Designing a nanobody against the DUF7668 domain of Emticicia

The most distinctive residue of this site is a phenylalanine on a strand of the target, an oily aromatic ring in notably acidic surroundings. A binder here has to satisfy both grease and charge. The target is the DUF7668 domain-containing protein from unclassified Emticicia, and the binder is a nanobody, a single antibody domain that makes contact mainly through three loops, CDR1 to CDR3. Every structure here was computed, and every effect on binding is a computed judgement of the interface, not a laboratory result.

Target sequence: MKKNNIEKILKKVVEYLTDGNYNLVYENDKNKRLSIAEIETAIKEYNGTISFPPNNAFDNFYDYNDESSNENFIEFNLWFDNSESDLTLSITIYETGEYSIEDIHVL
Starting nanobody: EVQLVESGGGLVQAGGSLRLSCAASGSVSNILLMGWYRQAPGKQRVVVASIANSGGTRYSNSVKGRFTISRDNAKNTVYLQMNSLKPEDTAVYYCWLMLESRDYYWGQGTQVTVSS

The two are predicted to dock like this:
């Protein structure tokens, strides 16, 4: 999967999380592994305030598949207080533009 | 269907080393990611280290430079070499894996106790 496709979906999901739109994150989640409450708790119980990263931060994701894959498991570090954090979004991004949240965890 | 068995935990003095092992058995096909998390009494679990099928590794900041994760794909086994251990590393350590299907599995855990 091309990097630009991954970045487009990541930006959308992170924008929802930053805006506190946990319902939208959940409603668009293909597999719904986490509940709305689990998503909200992971964000709100982390120390600090979630902030939208600078654009160049979206170049710094971890792709556990490759460019030829159509289902890529991605890890991306969320930002709090305008700094990169160790709270990680684990997400599968599909070539169709869909996604599935796999976990939100401290790494 | 998939079972994970941890070993190698125990009691060690600060500054010491331990090597954890985790063997995956059962209906194992196409492991995407394996790793370790730990949980201390009264605290939330945290991921310590992970290793991808491609060999890429990630570490929490608290263990970088002290712990090394490695994997033997032929044995479906992941290892955690823990050096320069601190009392703060005291926890139950659980291995986990994710298949390419995104199914998760985790073990029963092994206790690591680091005395001062």
């Amino acid at each position: 999967m091309k990097k630009n496709n991954i970045e487009k979906i990541l930006k959308k999901v992170v924008e929802y999380l930053t805006d506190g739109n946990y319902n939208l994150v959940y409603e668009n989640d293909k597999n719904k592994r986490l509940s709305i409450a689990e998503i909200e708790t992971a964000i709100k119980e982390y120390n600090g305030t979630i902030s939208f990263p600078p654009n160049n931060a979206f170049d710094n994701f971890y792709d556990y598949n490759d460019e030829s894959s159509n289902e890529n498991f991605i890890e991306f570090n969320l930002w709090f207080d305008n700094s990169e954090s160790d709270l990680t979004l684990s997400i599968t991004i599909y070539e169709t533009g869909e996604y599935s949240i796999e976990d939100i965890h401290v790494l | 269907e998939v079972q994970l068995v941890e070993s190698g935990g125990g009691l060690v003095q600060a500054g010491g080393s331990l090597r954890l092992s985790c063997a995956a058995s059962g209906s194992v096909s196409n492991i995407l990611l394996m790793g370790w998390y730990r949980q201390a009494p009264g605290k939330q679990r945290v991921v310590v280290a992970s290793i991808a099928n491609s060999g890429g590794t990630r570490y929490s900041n608290s263990v970088k430079g002290r712990f090394t994760i490695s994997r033997d794909n032929a044995k479906n086994t992941v290892y955690l070499q823990m050096n320069s251990l601190k009392p703060e590393d005291t926890a139950v350590y659980y291995c986990w894996l994710m298949l390419e299907s995104r199914d998760y599995y985790w073990g029963q855990g092994t206790q690591v106790t680091v005395s001062s």

Residues are numbered sequentially along each chain, not by an antibody scheme. The phenylalanine is target Phe73; near it lie target Tyr64, on a loop, and the acids Glu71, Glu75 and Glu102. In the starting model, binder Leu32 and Leu33 (CDR1) packed against Tyr64 and Phe73, Ala52 (CDR2) against Tyr64, and Met98 (CDR3) against Phe73. Two binder arginines supplied polar contacts: Arg58 (CDR2) paired with Glu75 and hydrogen-bonded to Asn77, while Arg102 (CDR3) lay over Phe73 and hydrogen-bonded to Thr92. This design was the first current lead.

Trial 1 made the mutations Leu32Tyr, Leu33Phe and Ala52Tyr, placing three aromatic rings around target Tyr64. The variant underperformed the current lead in silico by a wide margin, so the lead stayed. The old side chains were compact and nestled against Tyr64; with the new ones, the model could not settle on a placement. Crowding is a plausible reason, since all three replacements are much larger.

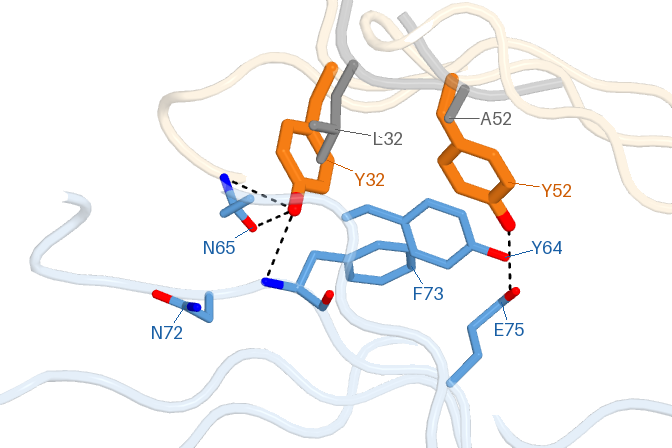
Leu32Tyr and Ala52Tyr near target Tyr64 and Phe73, with the old side chains in gray, the new ones in orange and the target's residues in blue. Only one of the repeated predictions is pictured each time, with dashes for its possible hydrogen bonds; a bond that most other predictions lack is treated as absent in the text.

Trial 2 combined Leu32Trp, Ala52Ile, Arg58Met and, in CDR3, Tyr104Asn. It was predicted to weaken binding severely and was not carried forward. Arg58 had packed on target Tyr62 and Leu107 as well as pairing with Glu75; Tyr104 had made only slight contact with the target. No trustworthy pose emerged for the variant. Methionine carries no charge to offer Glu75, which may have contributed.

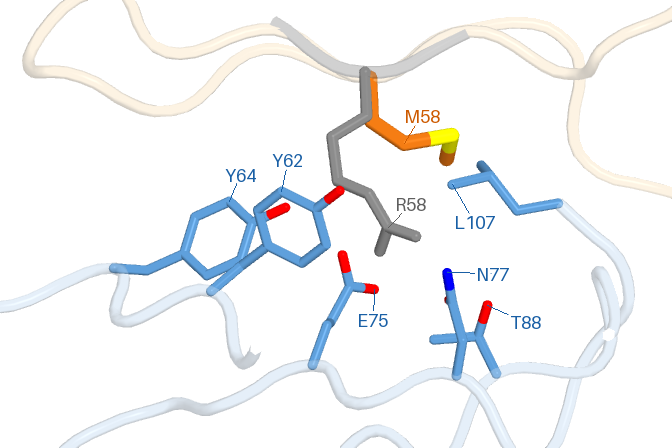
Arg58Met, laid onto the earlier design's pose, near target Glu75, Asn77 and Leu107.

Trial 3 introduced Leu32Asn and Leu33Ala in CDR1 with Ser50Phe and Tyr59Arg in CDR2. These mutations were predicted to be very harmful together, and the current lead was kept. The leucines had covered Tyr64 and Phe73, whereas Ser50 and Tyr59 had only grazed Tyr64 and Leu107. The new binding position was left unresolved. One likely factor is the loss of oily surface, as asparagine is polar and alanine small.

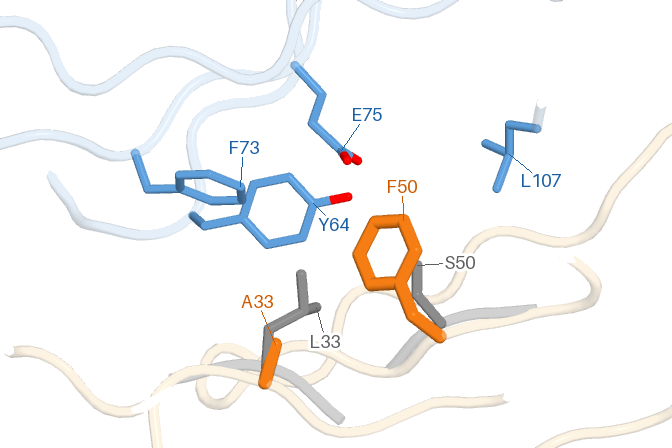
Ser50Phe and Leu33Ala, laid onto the earlier design's pose, near target Tyr64 and Phe73.

Trial 4 changed both arginines: Arg58Lys and Arg102Glu. Affinity was expected to drop sharply, and the lead was unchanged. Before, Arg102 had touched Glu102 and hydrogen-bonded to the backbone of Glu71. The model gave no reliable arrangement afterward. Glutamate at binder position 102 would put a negative charge beside target acids, a probable source of repulsion, though the lysine's share cannot be separated.

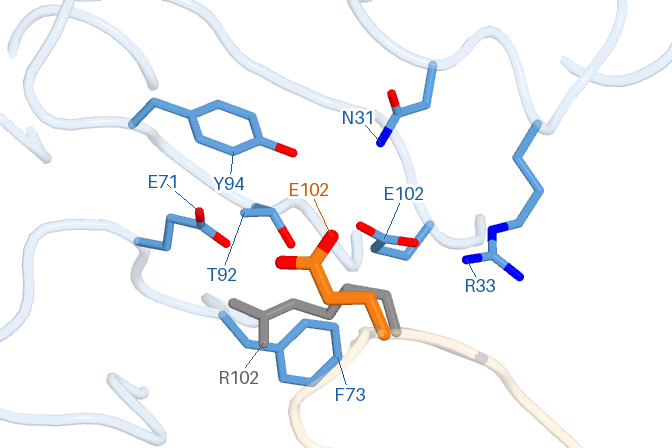
Arg102Glu, laid onto the earlier design's pose, near target Glu71, Phe73, Thr92 and Glu102.

Trial 5 made four mutations at positions without lasting target contacts: Asn30Gly in CDR1, Ser54Asn and Gly56Val in CDR2, and Glu100Gln in CDR3. The combination outperformed the current lead in silico and replaced it. Asn54 now hydrogen-bonded to the backbone of target Asp63, Val56 packed on Tyr62 and Tyr64, and Gln100 hydrogen-bonded to Asn65. Gly30 still touched nothing. Framework residues Val46 and Val47 lost contacts with target Val106, while Arg102 now formed a salt bridge with Glu102. The new contacts probably outweighed the losses, but no single mutation can be credited.

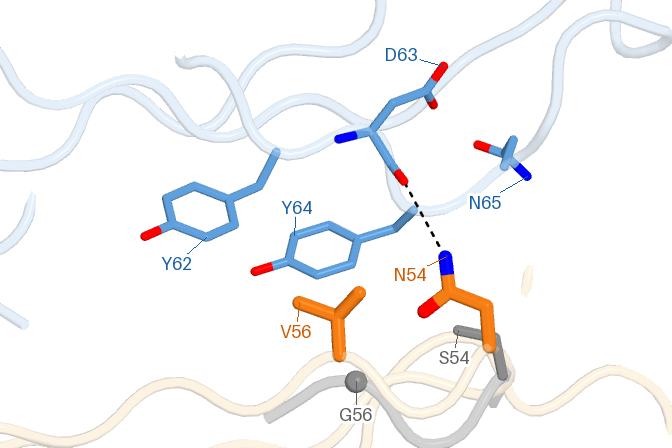
Gly56Val and Ser54Asn near target Tyr62, Asp63, Tyr64 and Asn65.

Trial 6 tested Leu32Ile, Tyr59Met and Arg102Lys. Binding was predicted to weaken greatly, so the lead survived. Ile32 lost its packing on Phe73 and merely brushed Tyr64 and Asn65. Lys102 still covered Phe73 but paired with Glu71 instead of Glu102 and gave up Thr92. Position 59 hardly changed, touching Leu107 lightly throughout. Lysine keeps the charge but has fewer hydrogen-bonding groups than arginine, which may explain part of the decline.

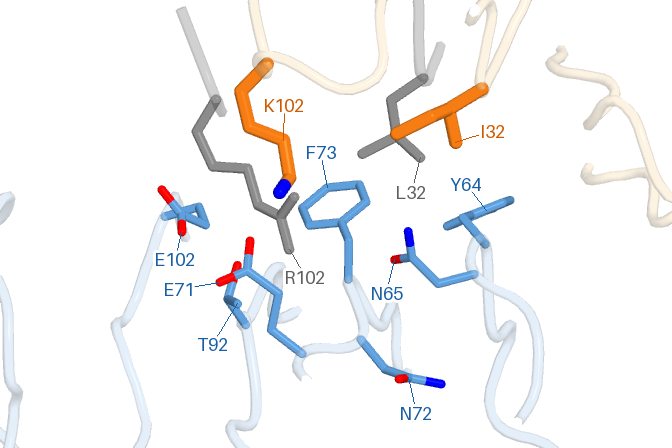
Arg102Lys and Leu32Ile near target Glu71, Phe73, Thr92 and Glu102.

Trial 7 carried Leu33Val in CDR1 with Asn54Phe and Val56Tyr in CDR2. The trio was predicted to be harmful, though less drastically than the earlier failures, and was dropped. Val33 still packed on Tyr64. Phe54 lost the hydrogen bond to Asp63 and leaned on Asp66, while Tyr56 kept Tyr62 but lost Tyr64. Elsewhere, Arg102 left Phe73, and binder Arg45 gained a salt bridge with target Asp103. Phenylalanine's side chain cannot hydrogen-bond as asparagine's does, a likely part of the cost.

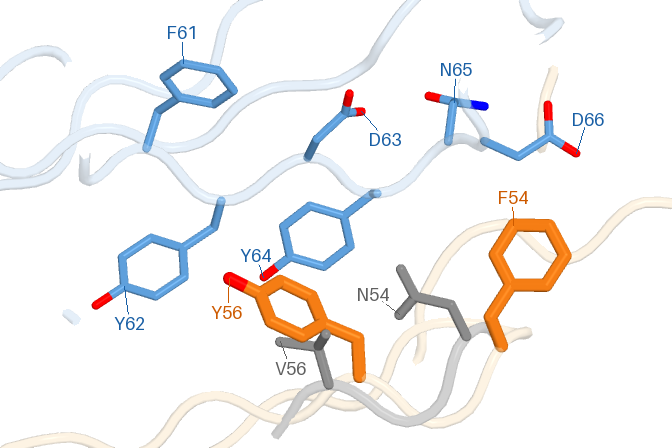
Val56Tyr and Asn54Phe near target Tyr62, Asp63, Tyr64 and Asp66.

Trial 8 paired Leu33Ile with Asn54Met. Affinity was expected to fall by a large amount, and the current lead remained. Ile33 went on packing against Tyr64, so the visible damage lay in CDR2: Met54 lost the hydrogen bond to Asp63 and only skimmed Asp66, and Val56 came away from Tyr62. The missing amide group of asparagine is the likeliest explanation.

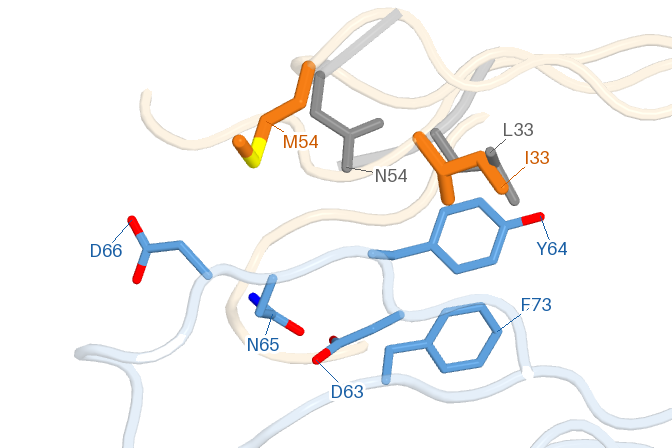
Leu33Ile and Asn54Met near target Asp63, Tyr64, Asp66 and Phe73.

Trial 9 brought together Leu33Val, Asn54Gly, Tyr59Asp and Arg102Gly. In silico it underperformed the lead heavily and was set aside. Glycine has no side chain to replace either Asn54's hydrogen bond or Arg102's contacts with Phe73, Thr92 and Glu102. The model found no convincing interface, and removing so much side chain may be why.

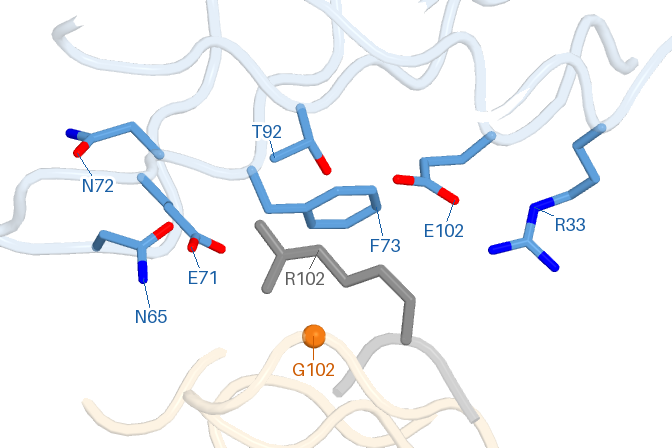
Arg102Gly near target Glu71, Phe73, Thr92 and Glu102.

Trial 10 applied Leu33Arg, Ala52Arg, Asn54Ile and Val56Thr. The set was predicted to be strongly harmful, leaving the lead in place. Leu33, Ala52 and Val56 had all packed on Tyr64, and Asn54 had bonded to Asp63. No stable docking was predicted for the variant. Two long, charged arginines suit a snug, oily contact poorly, a reasonable but unproven cause.

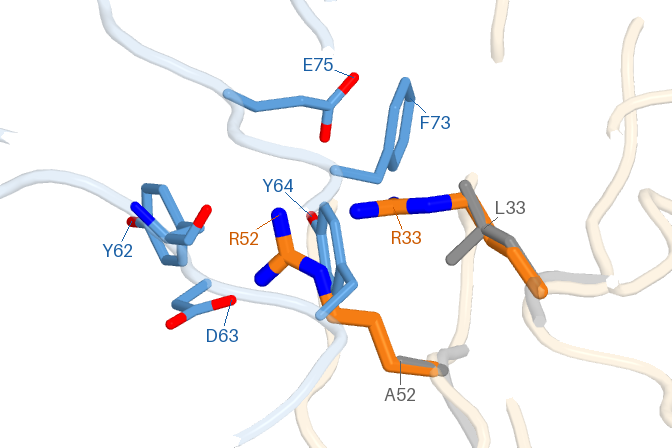
Leu33Arg and Ala52Arg, laid onto the earlier design's pose, near target Tyr64 and Phe73.

Trial 11 tried Leu32Met, Leu33Tyr and Val56Ile, all still able to make oily contacts. Even so, binding was predicted to weaken dramatically, and nothing was carried forward. The previous residues had packed on Tyr64, with Leu32 also reaching Phe73 and Val56 reaching Tyr62. The replacements had no clear resting place in the model. Tyrosine's extra bulk may have been one problem.

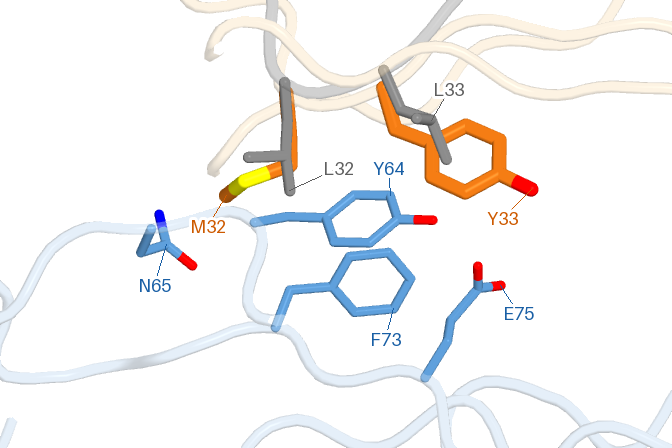
Leu32Met and Leu33Tyr near target Tyr64 and Phe73.

Trial 12 combined Leu33Ile in CDR1 with Ala52Gly in CDR2. This pair was predicted to strengthen binding and became the current lead. Ile33 packed on Phe73 as well as Tyr64, while Gly52 retained only a faint touch on Tyr64. Asn54 gained packing on Tyr64 and a hydrogen bond to the backbone of Asn65. The smaller glycine may have allowed a closer fit, but the two mutations were not separated.

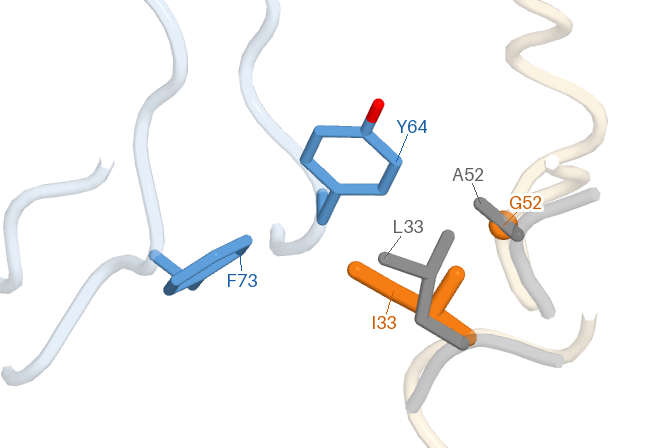
Leu33Ile and Ala52Gly near target Tyr64 and Phe73.

Trial 13 made Leu32Ile, Ile33Val, Val56Ala and Arg58Tyr. The result was expected to reduce affinity severely, so the lead held. Arg58 had still been bound to Glu75 and Asn77, and the other three had lined the Tyr62, Tyr64 and Phe73 surface. The model lost its confidence in where the binder sat. Tyrosine cannot replace arginine's positive charge, and the other changes trimmed or reshaped oily side chains.

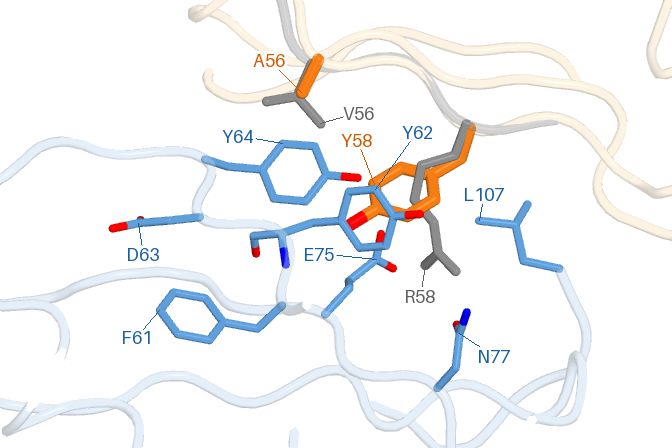
Arg58Tyr and Val56Ala, laid onto the earlier design's pose, near target Tyr62, Tyr64, Glu75 and Asn77.

Trial 14 introduced Leu32Ser, Ile33Met, Val56Ile and Tyr59Arg. It underperformed by a large margin in silico and was rejected. Leu32 and Ile33 had both packed on Tyr64 and Phe73; for the new set, no binding position could be trusted. Serine is small and polar, a poor match for two aromatic rings, though three other mutations accompanied it.

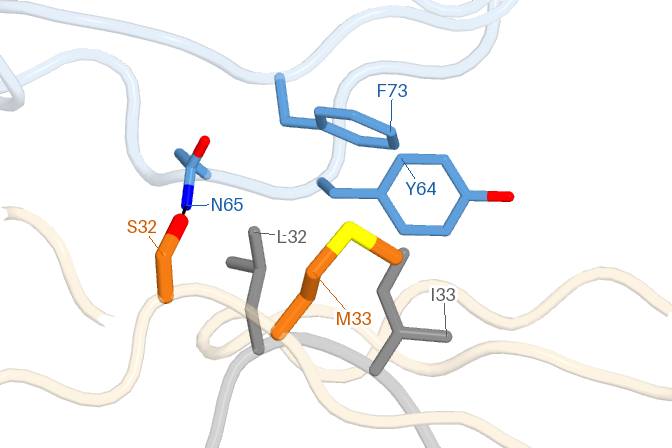
Leu32Ser and Ile33Met near target Tyr64 and Phe73.

Trial 15 replaced both key arginines with tyrosine, Arg58Tyr and Arg102Tyr. The double change was predicted to be severely harmful, and the lead did not move. It removed the partners of Glu75 and Glu102, and no dependable pose followed. Loss of two positive charges from an acidic site is the simplest inference.

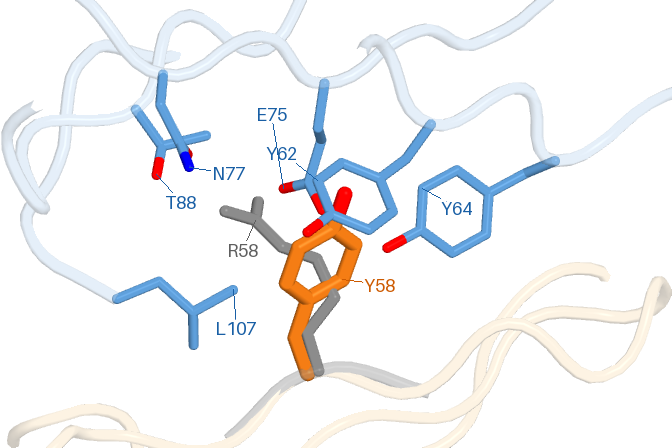
Arg58Tyr, laid onto the earlier design's pose, near target Tyr62, Glu75, Asn77 and Leu107.

Trial 16 kept Arg58Tyr but used Arg102Gln. Again, a steep loss of affinity was expected, and the lead stayed. Glutamine can hydrogen-bond, yet it cannot form the salt bridge Arg102 had made with Glu102. The interface was again left undefined, and Tyr58 may account for some or all of that.

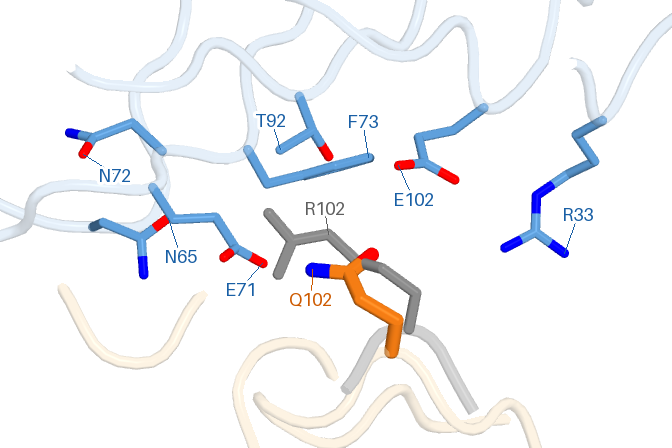
Arg102Gln, laid onto the earlier design's pose, near target Glu71, Phe73, Thr92 and Glu102.

Trial 17 combined Ile33Leu, Gly52Ala, Val56Arg and, in CDR3, Met98Leu. Binding was predicted to weaken greatly, and the lead was retained. Leu33 lost Phe73, while Ala52 regained Tyr64 and Leu98 kept Phe73. Arg56 held Tyr62 and hydrogen-bonded to the backbone of Asp63, but Asn54 lost all its contacts. Arg102 gained a bond to the backbone of Glu71. Arginine's size at position 56 may have displaced Asn54.

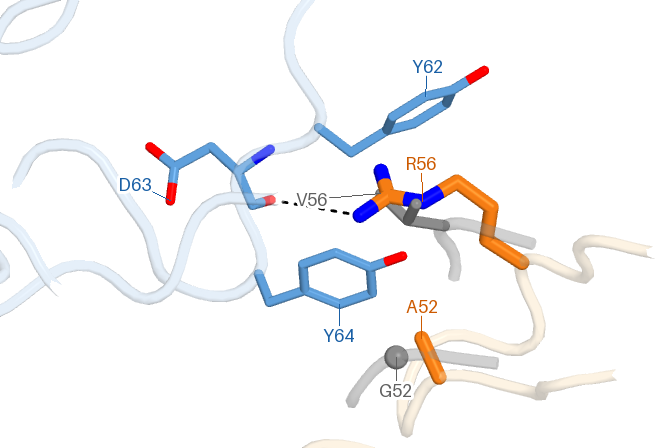
Val56Arg and Gly52Ala near target Tyr62, Asp63 and Tyr64.

Trial 18 changed Asn53Ser and Thr57Ile in CDR2 and Tyr104Gln in CDR3. The set outperformed the current lead in silico and took its place. Only Thr57 had touched the target, lightly at Tyr62, and none of the new residues made a lasting contact. The contacts therefore do not explain the gain.

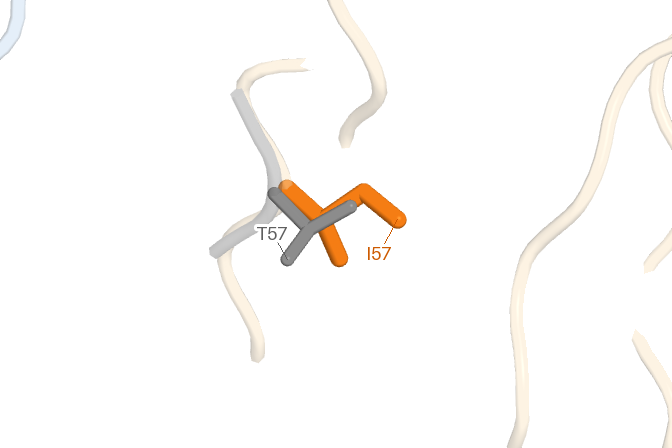
Thr57Ile, with no target residue close enough to be drawn.

The design from trial 18 was the overall best, predicted to bind far more strongly than the starting nanobody.

Final nanobody: EVQLVESGGGLVQAGGSLRLSCAASGSVSGILIMGWYRQAPGKQRVVVASIGSNGVIRYSNSVKGRFTISRDNAKNTVYLQMNSLKPEDTAVYYCWLMLQSRDQYWGQGTQVTVSS

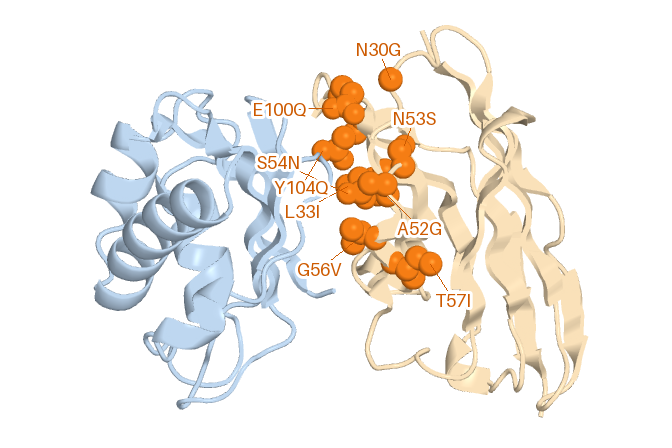
The whole final complex, with the target in pale blue, the binder in pale orange and the side chains that differ from the start as orange spheres.

What this target wants, according to the predictions, is a compact oily patch framed by well-placed polar groups. For Tyr64 and Phe73, they favor leucine at binder position 32 and isoleucine at 33, with Met98 also on Phe73. Every replacement of Leu32 belonged to a losing combination, including other oily residues. At position 52, glycine appeared in the best designs, while large side chains appeared only in losing ones. Position 54 favors asparagine, whose side chain bonded to the backbone of Asp63, Tyr64 and Asn65 in the final model, and position 56 favors valine against Tyr62 and Tyr64. Gln100 adds a hydrogen bond to Asn65.

The predictions also favor arginine at 58, for Glu75 and Asn77, and at 102, for Glu102, Thr92 and Phe73. Lysine did not rescue either position in the combinations tried, so positive charge alone seems insufficient. The patterns to avoid are acidic or uncharged replacements for these arginines, bulky or polar groups in the CDR1 patch, and loss of Asn54. Because every trial joined several mutations, these remain leanings for each position, not isolated effects.